Engineer: The target is the iron-sulfur cluster assembly protein CyaY from Spongiibacteraceae. The site mixes acidic side chains with arginines and a tyrosine, so an antibody Fv must accommodate both charges and an aromatic ring.

Target: MNDVEFNDNIDDLFATIEDAVDELDADVDCEISGGVLTLQCPDGSALIFSRQTATRELWLAARSGGFHYVWQNDEWYCARTEQTLADMLTEISREQIGEALQLN

Starting Fv: VH: QVQLVQSGAEVKKPGASVKVSCKASGYTFTDYKINWMRQAPGQGLEWMGWILPEDGETKYADKFQGRVTFTLDTSISTAYMELSRLRSDDTAVYYCARVGVDTKGFLYWGQGTLVTVSS VL: DVVMTQSPLSLPVTLGQPASISCRSSQSLLSSDGRTFLHWYLQKPGQSPQLLIYKVSNRVSGVPDRFSGSGSGTDFTLKISRVEAEDVGVYYCMQKTQEPATFGQGTKLEIK

Modelled complex:
């Protein structure tokens, strides 16, 4: 995967997250700036998605910890949790937002 | 093609240690845990634990805690399992395995390493 | 630890006939994310185990459609609609919903 393909996949992901946030009942602010997407959650916490072009990784910072994702088989995958980003977000968003953020 | 290739069979005396290697190829070694299982002759499978090559974190099944050590050499994409203070009931085939994406099922297995412990 | 119990432990089957293997867990395998990490393996004589079915009912690519998995909660079943000679071996269920991962005792399938 070259830098252009990586950044396109991240841009697609960020657009998907914005759309998913727009469909939430909860009051979540979504901001994209400088390659970083930030969700301001109702409990005062944040979910922060950072693109890491040098390593071609997506990093997620959540209250429960930091997670690193690589593009595998058309999905973002985390070795530590053995979960995709989509599945992890379903779990984490229930905790930090009060409803599931589903990436479909 | 993802492959896990293990070191050859070993014969050991009680009280000794054994170190089995598992060389990974066909994928980025740091992207997946390496799991270890064993199977005594004519018996079922038993999970021993895992190591995460990303940072060296380990998890050991309680039965093996204090006797087993998982290590890595990331420069050659190889994981190691060392079992100490061997007993005759440690005679088994030892396997390394890796999960498939999002399945948590062990999709890729090494060929197995027979360790025989006899006096 | 989650105890996995298979039945039968020995399964002689006539070639071309169906076979069914039961697997029960000592507690529910439903994860908080709604998924169930119950898997089935076949270990052919002299070989490493091979994954057949993952997450209850999903066949691994290349596994024939005569194999099917079903179940929920604590009760799971592997079915083979028409047993072929190449199906001989020991079948294991395994759960990975919780650590430690645990296997059933195995079911030895033989042709009569």
């Amino acid at each position: 995967m070259n830098d252009v393909e990586f950044n396109d996949n991240i841009d697609d992901l960020f657009a998907t997250i914005e759309d998913a946030v727009d469909e939430l009942d909860a009051d979540v602010d979504c901001e994209i700036s400088g390659g970083v997407l930030t969700l301001q959650c109702p409990d005062g916490s944040a979910l922060i998605f950072s693109r890491q072009t040098a390593t071609r990784e997506l990093w997620l910072a959540a209250r429960s910890g930091g997670f690193h994702y690589v593009w595998q088989n058309d999905e973002w995958y985390c070795a530590r949790t053995e979960q995709t980003l989509a599945d992890m977000l379903t779990e984490i968003s229930r905790e930090q937002i009060g409803e599931a953020l589903q990436l479909n | 093609q993802v492959q896990l290739v293990q070191s050859g069979a070993e014969v050991k005396k009680p009280g000794a240690s054994v170190k089995v290697s598992c060389k990974a190829s066909g994928y980025t070694f740091t992207d997946y845990k390496i799991n270890w299982m064993r199977q005594a002759p004519g018996q079922g499978l038993e999970w021993m634990g895992w190591i995460l090559p990303e940072d060296g974190e380990t998890k050991y099944a309680d039965k093996f805690q204090g006797r087993v050590t998982f290590t890595l050499d990331t420069s050659i994409s190889t994981a190691y399992m060392e079992l100490s203070r061997l007993r005759s009931d440690d005679t088994a085939v030892y396997y390394c395995a890796r999960v498939g994406v999002d399945t948590k099922g062990f999709l890729y297995w090494g060929q197995g390493t027979l360790v025989t412990v006899s006096s | 630890d989650v105890v996995m119990t298979q039945s039968p432990l020995s399964l002689p089957v006539t070639l071309g006939q169906p076979a069914s293997i039961s697997c029960r867990s000592s507690q529910s395998l439903l994860s908080s994310d709604g998924r169930t990490f119950l898997h089935w393996y076949l270990q052919k004589p002299g070989q490493s185990p091979q994954l057949l079915i993952y997450k209850v009912s999903n066949r691994v690519s290349g596994v024939p459609d005569r194999f099917s998995g079903s179940g929920s909660g604590t009760d799971f079943t592997l079915k083979i609609s028409r047993v072929e000679a190449e199906d001989v071996g020991v079948y294991y269920c395994m759960q990975k919903t919780q650590e430690p991962a645990t296997f059933g005792q195995g079911t030895k399938l033989e042709i009569k």

Analyst: Every structure and binding outcome here is predicted rather than measured. Binder residues carry HC or LC, for heavy or light chain, and all others are the target's. Numbering is sequential along each chain.

Engineer: Does leucine in place of HC Tyr32 weaken or strengthen the association?

Analyst: It weakens it greatly in the prediction. Tyrosine hydrogen-bonds to Gln72 and lies against Tyr77. The ring may matter, but the mutant has no reliable pose to show why.

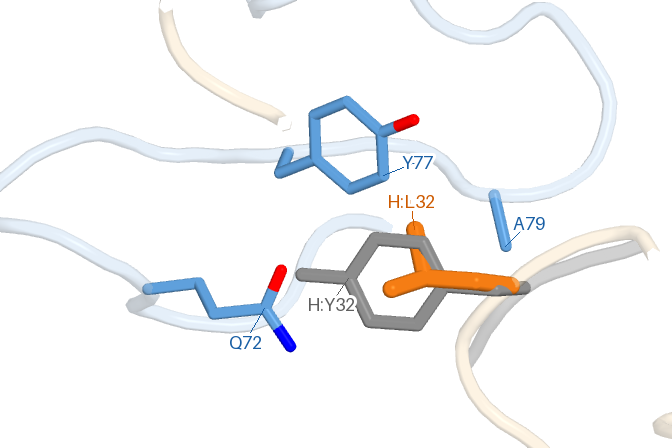
Leucine in place of HC Tyr32 near Gln72 and Tyr77, with the old side chain gray, the new one orange and target residues blue. Dashes in these pictures mark polar contacts in a single prediction; the text counts only contacts that most of the models share.

Engineer: What is the net effect of glutamine in place of HC Lys33?

Analyst: A large predicted loss. Lysine hydrogen-bonds to the Arg80 backbone and rests against Arg80 and Glu82, where its charge plausibly helps. Glutamine's contacts are uncertain.

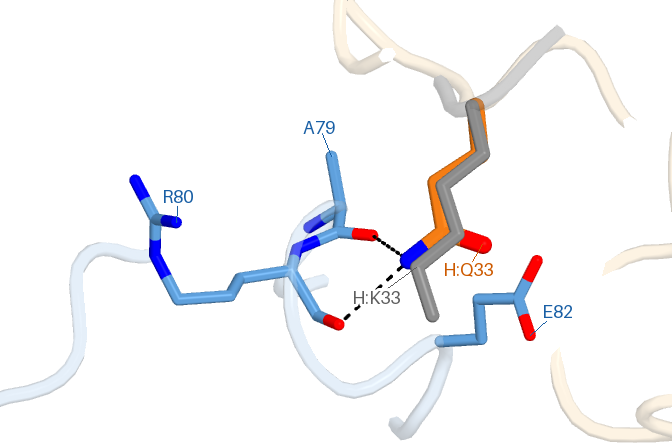
Glutamine in place of HC Lys33, near Arg80 and Glu82.

Engineer: True or false: arginine in place of HC Lys33 costs some binding.

Analyst: True, predicted binding falls. No dependable pose emerges, but positive charge alone seems insufficient to replace lysine.

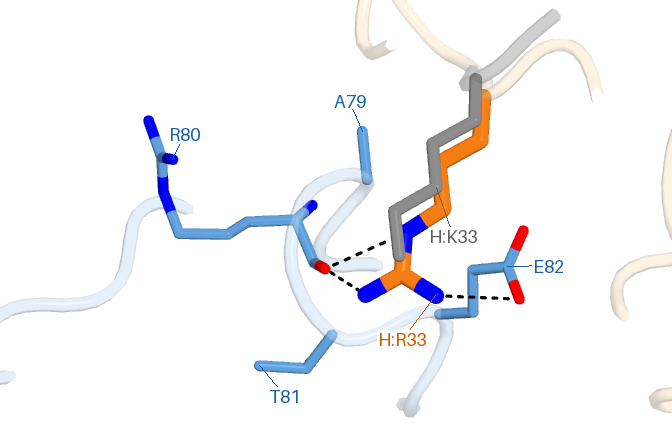
Arginine in place of HC Lys33, near Arg80 and Glu82.

Engineer: Suppose serine goes in place of HC Asp102. What happens?

Analyst: Binding is expected to weaken sharply. This CDR-H3 aspartate sits near the like-charged Glu75, which doesn't explain the loss, and the mutant cannot be placed reliably.

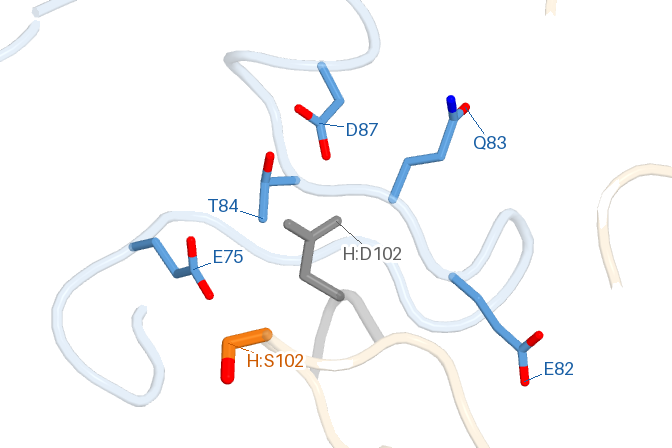
Serine in place of HC Asp102, near Glu75 and Asp87.

Engineer: Is tyrosine in place of HC Leu52, with histidine in place of HC Asp102, a gain or a loss?

Analyst: A large computed loss. Leucine sits against Ala79 and Arg80, where tyrosine might be too bulky, but the pose is uncertain and neither edit can be blamed alone.

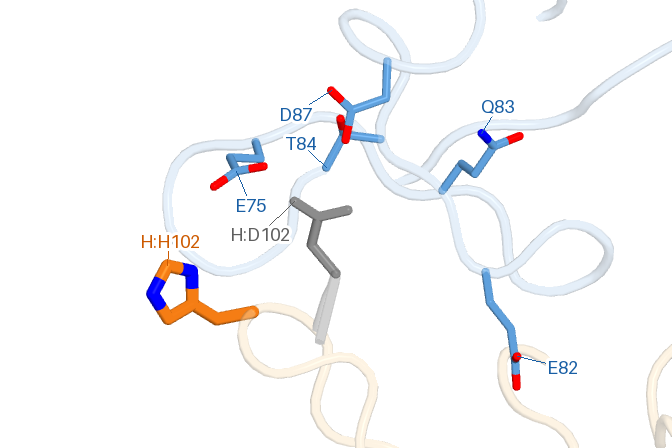
Histidine in place of HC Asp102, laid onto the earlier design's pose near Glu75 and Asp87.

Engineer: Is binding unaffected by proline in place of HC Val101 with glycine in place of HC Asp102?

Analyst: Yes, essentially, as modelled. Proline meets Asn73 where valine meets Tyr77, while glycine removes the charge near Glu75 and grazes Tyr77. Opposing effects may cancel. The starting design remains the current lead.

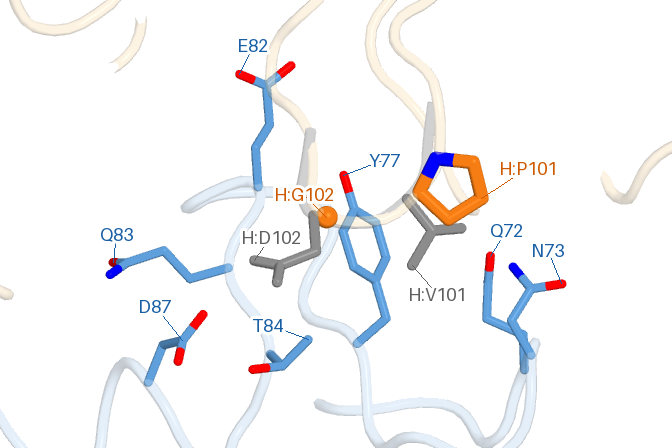
Proline and glycine in place of HC Val101 and HC Asp102, near Asn73 and Tyr77.

Engineer: Does asparagine in place of LC Arg35 weaken or strengthen binding?

Analyst: It strengthens predicted binding greatly. In CDR-L1, a salt bridge to Asp87 becomes a hydrogen bond. LC Asp33 gains a hydrogen bond to Gln83 and contact with Asp87, and HC Val101 reaches Glu75. The shorter side chain may let its neighbours settle closer. This mutant becomes the current lead.

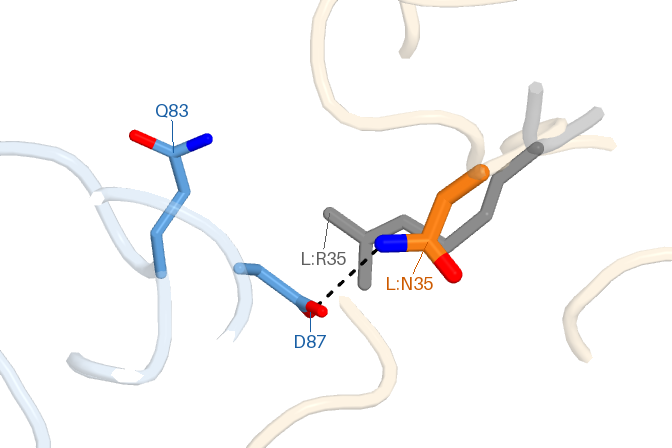
Asparagine in place of LC Arg35, near Gln83 and Asp87.

Engineer: What is the net effect of glycine in place of HC Asp55?

Analyst: A predicted loss. This CDR-H2 position gives up its salt bridge to Arg80, probably a useful one, for no lasting contact. HC Glu54 also loses a hydrogen bond to His68 and approaches the target's like-charged Glu57.

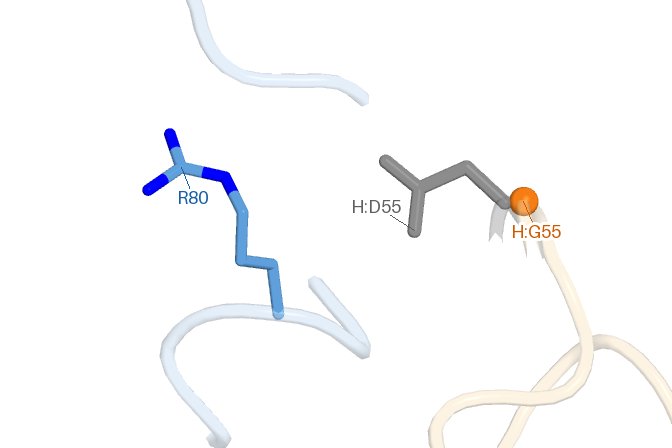
Glycine in place of HC Asp55, near Arg80.

Engineer: True or false: arginine in place of HC Lys33, with isoleucine in place of HC Val101, costs binding.

Analyst: True, by prediction. Arginine keeps the bond to the Arg80 backbone and adds a salt bridge to Glu82, but loses its packing against Arg80. Isoleucine trades Glu75 for Gln72. The edits aren't separated here, though arginine alone also fares worse in the starting design.

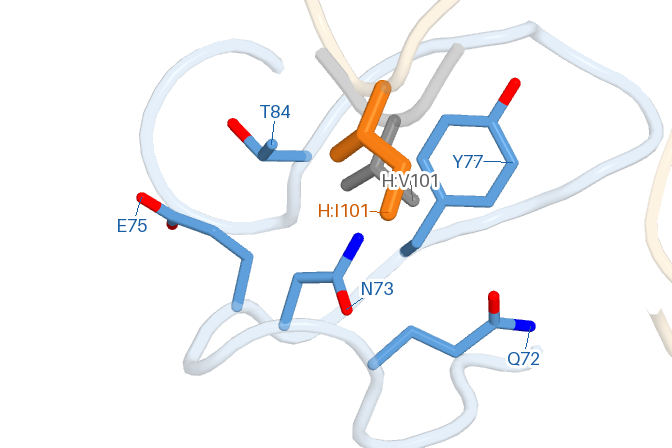
Isoleucine in place of HC Val101, near Gln72, Asn73, Glu75 and Tyr77.

Engineer: Suppose tyrosine goes in place of HC Asn35, and glutamate in place of HC Asp55?

Analyst: Binding is expected to weaken. Tyrosine hydrogen-bonds to Glu82, which asparagine only brushes, but both HC position 55 and HC Glu57 lose their salt bridges to Arg80. HC Glu54 again leaves His68 for the target's Glu57. These losses seem to outweigh the new bond.

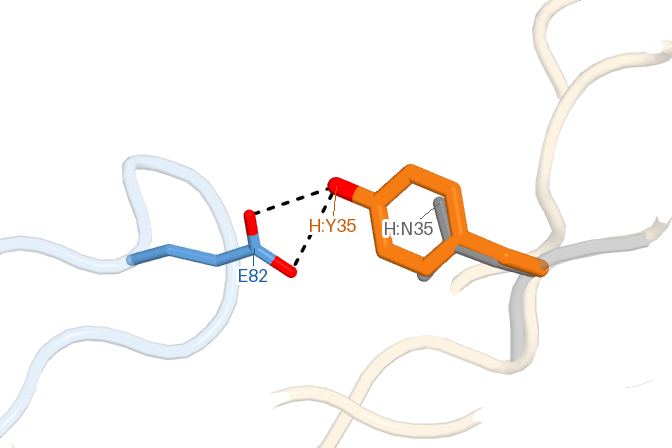
Tyrosine in place of HC Asn35, near Glu82.

Engineer: Is phenylalanine in place of HC Tyr32, with glycine in place of LC Ser32, a gain or a loss?

Analyst: A predicted gain, and both edits join the current lead. Phenylalanine stays against Gln72 and Tyr77 without tyrosine's hydrogen bond. Glycine drops serine's hydrogen bond and packing with Glu91, while its backbone still bonds to Arg94. HC Val101 loses Glu75. These lost contacts don't explain the gain, and neither edit earns sole credit.

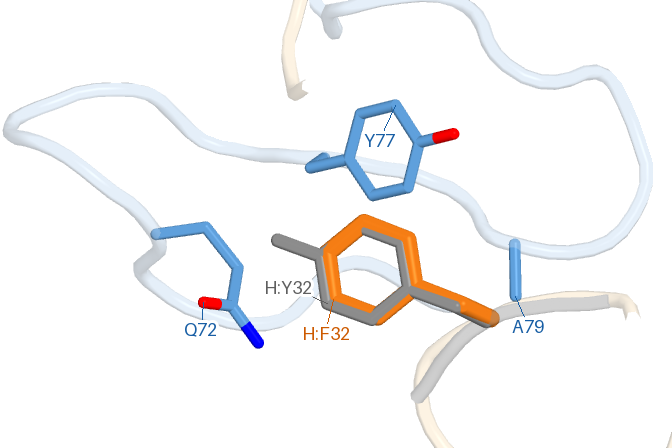
Phenylalanine in place of HC Tyr32, near Gln72 and Tyr77.

Engineer: Does glutamine in place of HC Lys33 leave this lead's binding unaffected?

Analyst: No, modelled binding drops. Glutamine hydrogen-bonds to the backbones of both Ala79 and Arg80, but lacks lysine's charge beside Glu82 and its packing against Arg80. Given arginine's results, both charge and shape probably count.

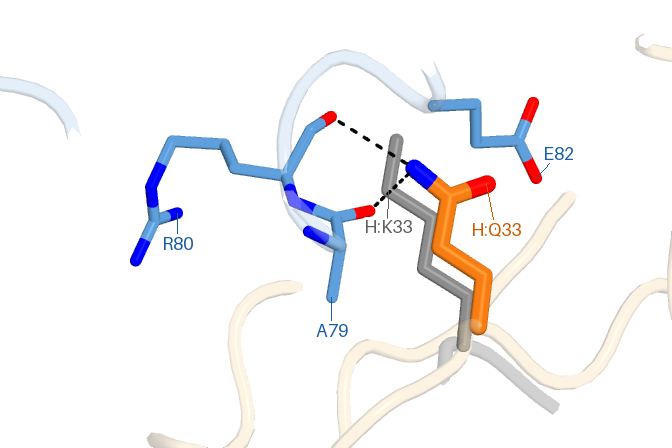
Glutamine in place of HC Lys33, near Ala79, Arg80 and Glu82.

Engineer: Does glycine in place of HC Asp102, alone, weaken or strengthen the association?

Analyst: It strengthens it in the prediction, and the current lead takes this edit. Aspartate here touches Thr84 but lies near both Glu75 and Asp87. Glycine only skims the surface, while HC Glu54 gains a salt bridge to Arg80 and HC Val101 regains Glu75. Less repulsion may help, yet in the starting design serine does badly and glycine with proline changes little, so backbone freedom and context probably matter too.

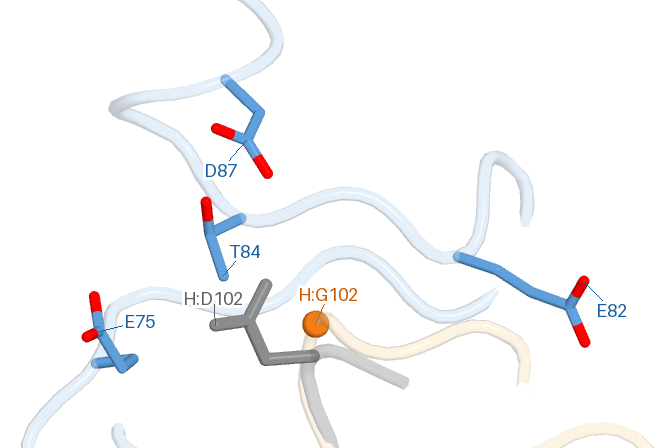
Glycine in place of HC Asp102, near Glu75, Thr84 and Asp87.

Engineer: What is the net effect of valine in place of LC Gly32?

Analyst: Essentially none is predicted. Valine adds contact with Glu91 and keeps the backbone hydrogen bond to Arg94. Glycine stays.

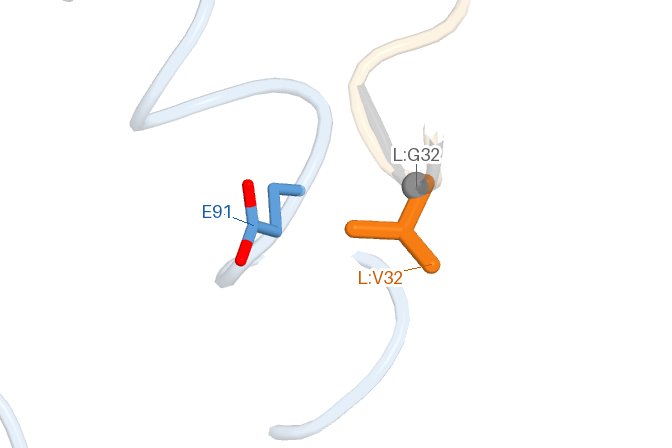
Valine in place of LC Gly32, near Glu91.

Engineer: True or false: tyrosine in place of LC Gly32 costs binding.

Analyst: False; computed binding is retained. Tyrosine likewise touches Glu91 and preserves the Arg94 bond, suggesting that side-chain size matters little here. The current lead is unchanged.

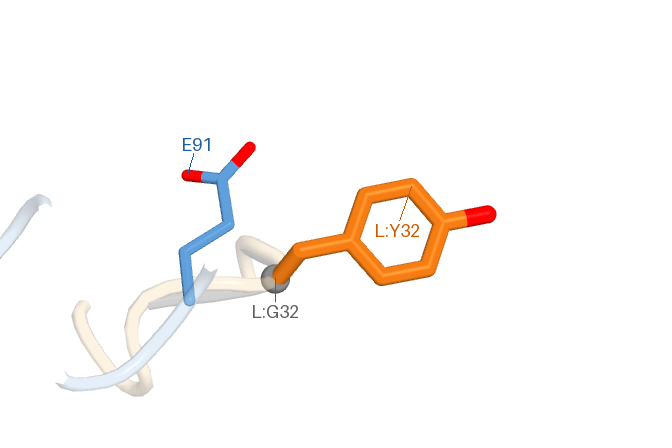
Tyrosine in place of LC Gly32, near Glu91.

Engineer: Suppose isoleucine goes in place of HC Leu52?

Analyst: Binding is expected to weaken. Isoleucine keeps leucine's contact with Arg80 but loses Ala79, and HC Glu54 gives up its Arg80 salt bridge and nears the target's Glu57. Branching closer to the backbone may fit this loop less well.

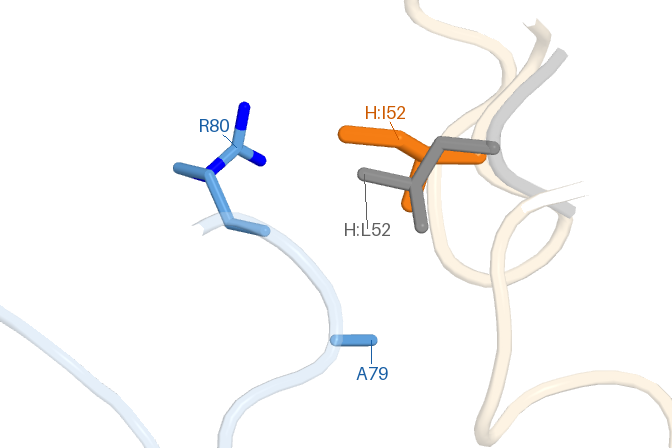
Isoleucine in place of HC Leu52, near Ala79 and Arg80.

Engineer: Which design ranks highest overall?

Analyst: The one with phenylalanine in place of HC Tyr32, glycine in place of both HC Asp102 and LC Ser32, and asparagine in place of LC Arg35. Its predicted binding is far better than the start's, and its interface is confidently modelled.

Final Fv: VH: QVQLVQSGAEVKKPGASVKVSCKASGYTFTDFKINWMRQAPGQGLEWMGWILPEDGETKYADKFQGRVTFTLDTSISTAYMELSRLRSDDTAVYYCARVGVGTKGFLYWGQGTLVTVSS VL: DVVMTQSPLSLPVTLGQPASISCRSSQSLLSGDGNTFLHWYLQKPGQSPQLLIYKVSNRVSGVPDRFSGSGSGTDFTLKISRVEAEDVGVYYCMQKTQEPATFGQGTKLEIK

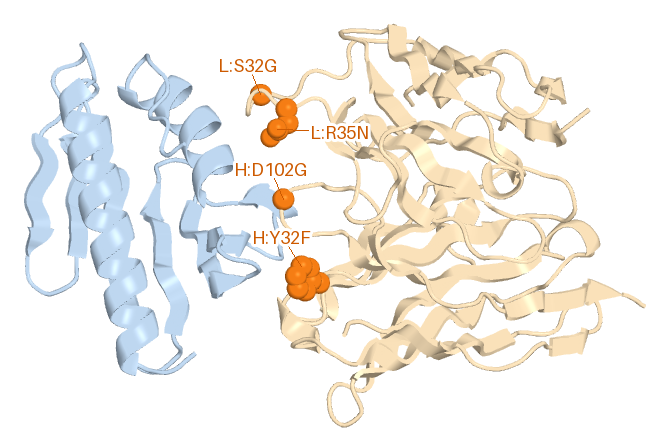
The final complex, with the target pale blue, the binder pale orange and side chains that differ from the start as orange spheres.

Engineer: What does this target want from a binder?

Analyst: The predictions favor surrounding the Arg80 loop with lysine at HC 33, leucine at HC 52 and acids at HC 54, 55 and 57. They favor an aromatic ring at HC 32 against Gln72 and Tyr77, with valine at HC 101 and glycine at HC 102. Along the target's helix, they prefer a short, neutral hydrogen-bonding side chain at LC 35 facing Asp87, while LC 32 reaches Arg94 through its backbone and tolerates several sizes. LC Lys96 pairs with Glu82, though no mutant tests it.

They disfavor replacing HC Lys33 or HC Leu52, even with close relatives, losing the ring at HC 32, and giving up salt bridges to Arg80. An added hydrogen bond or salt bridge does not ensure better predicted binding when neighbouring contacts are lost.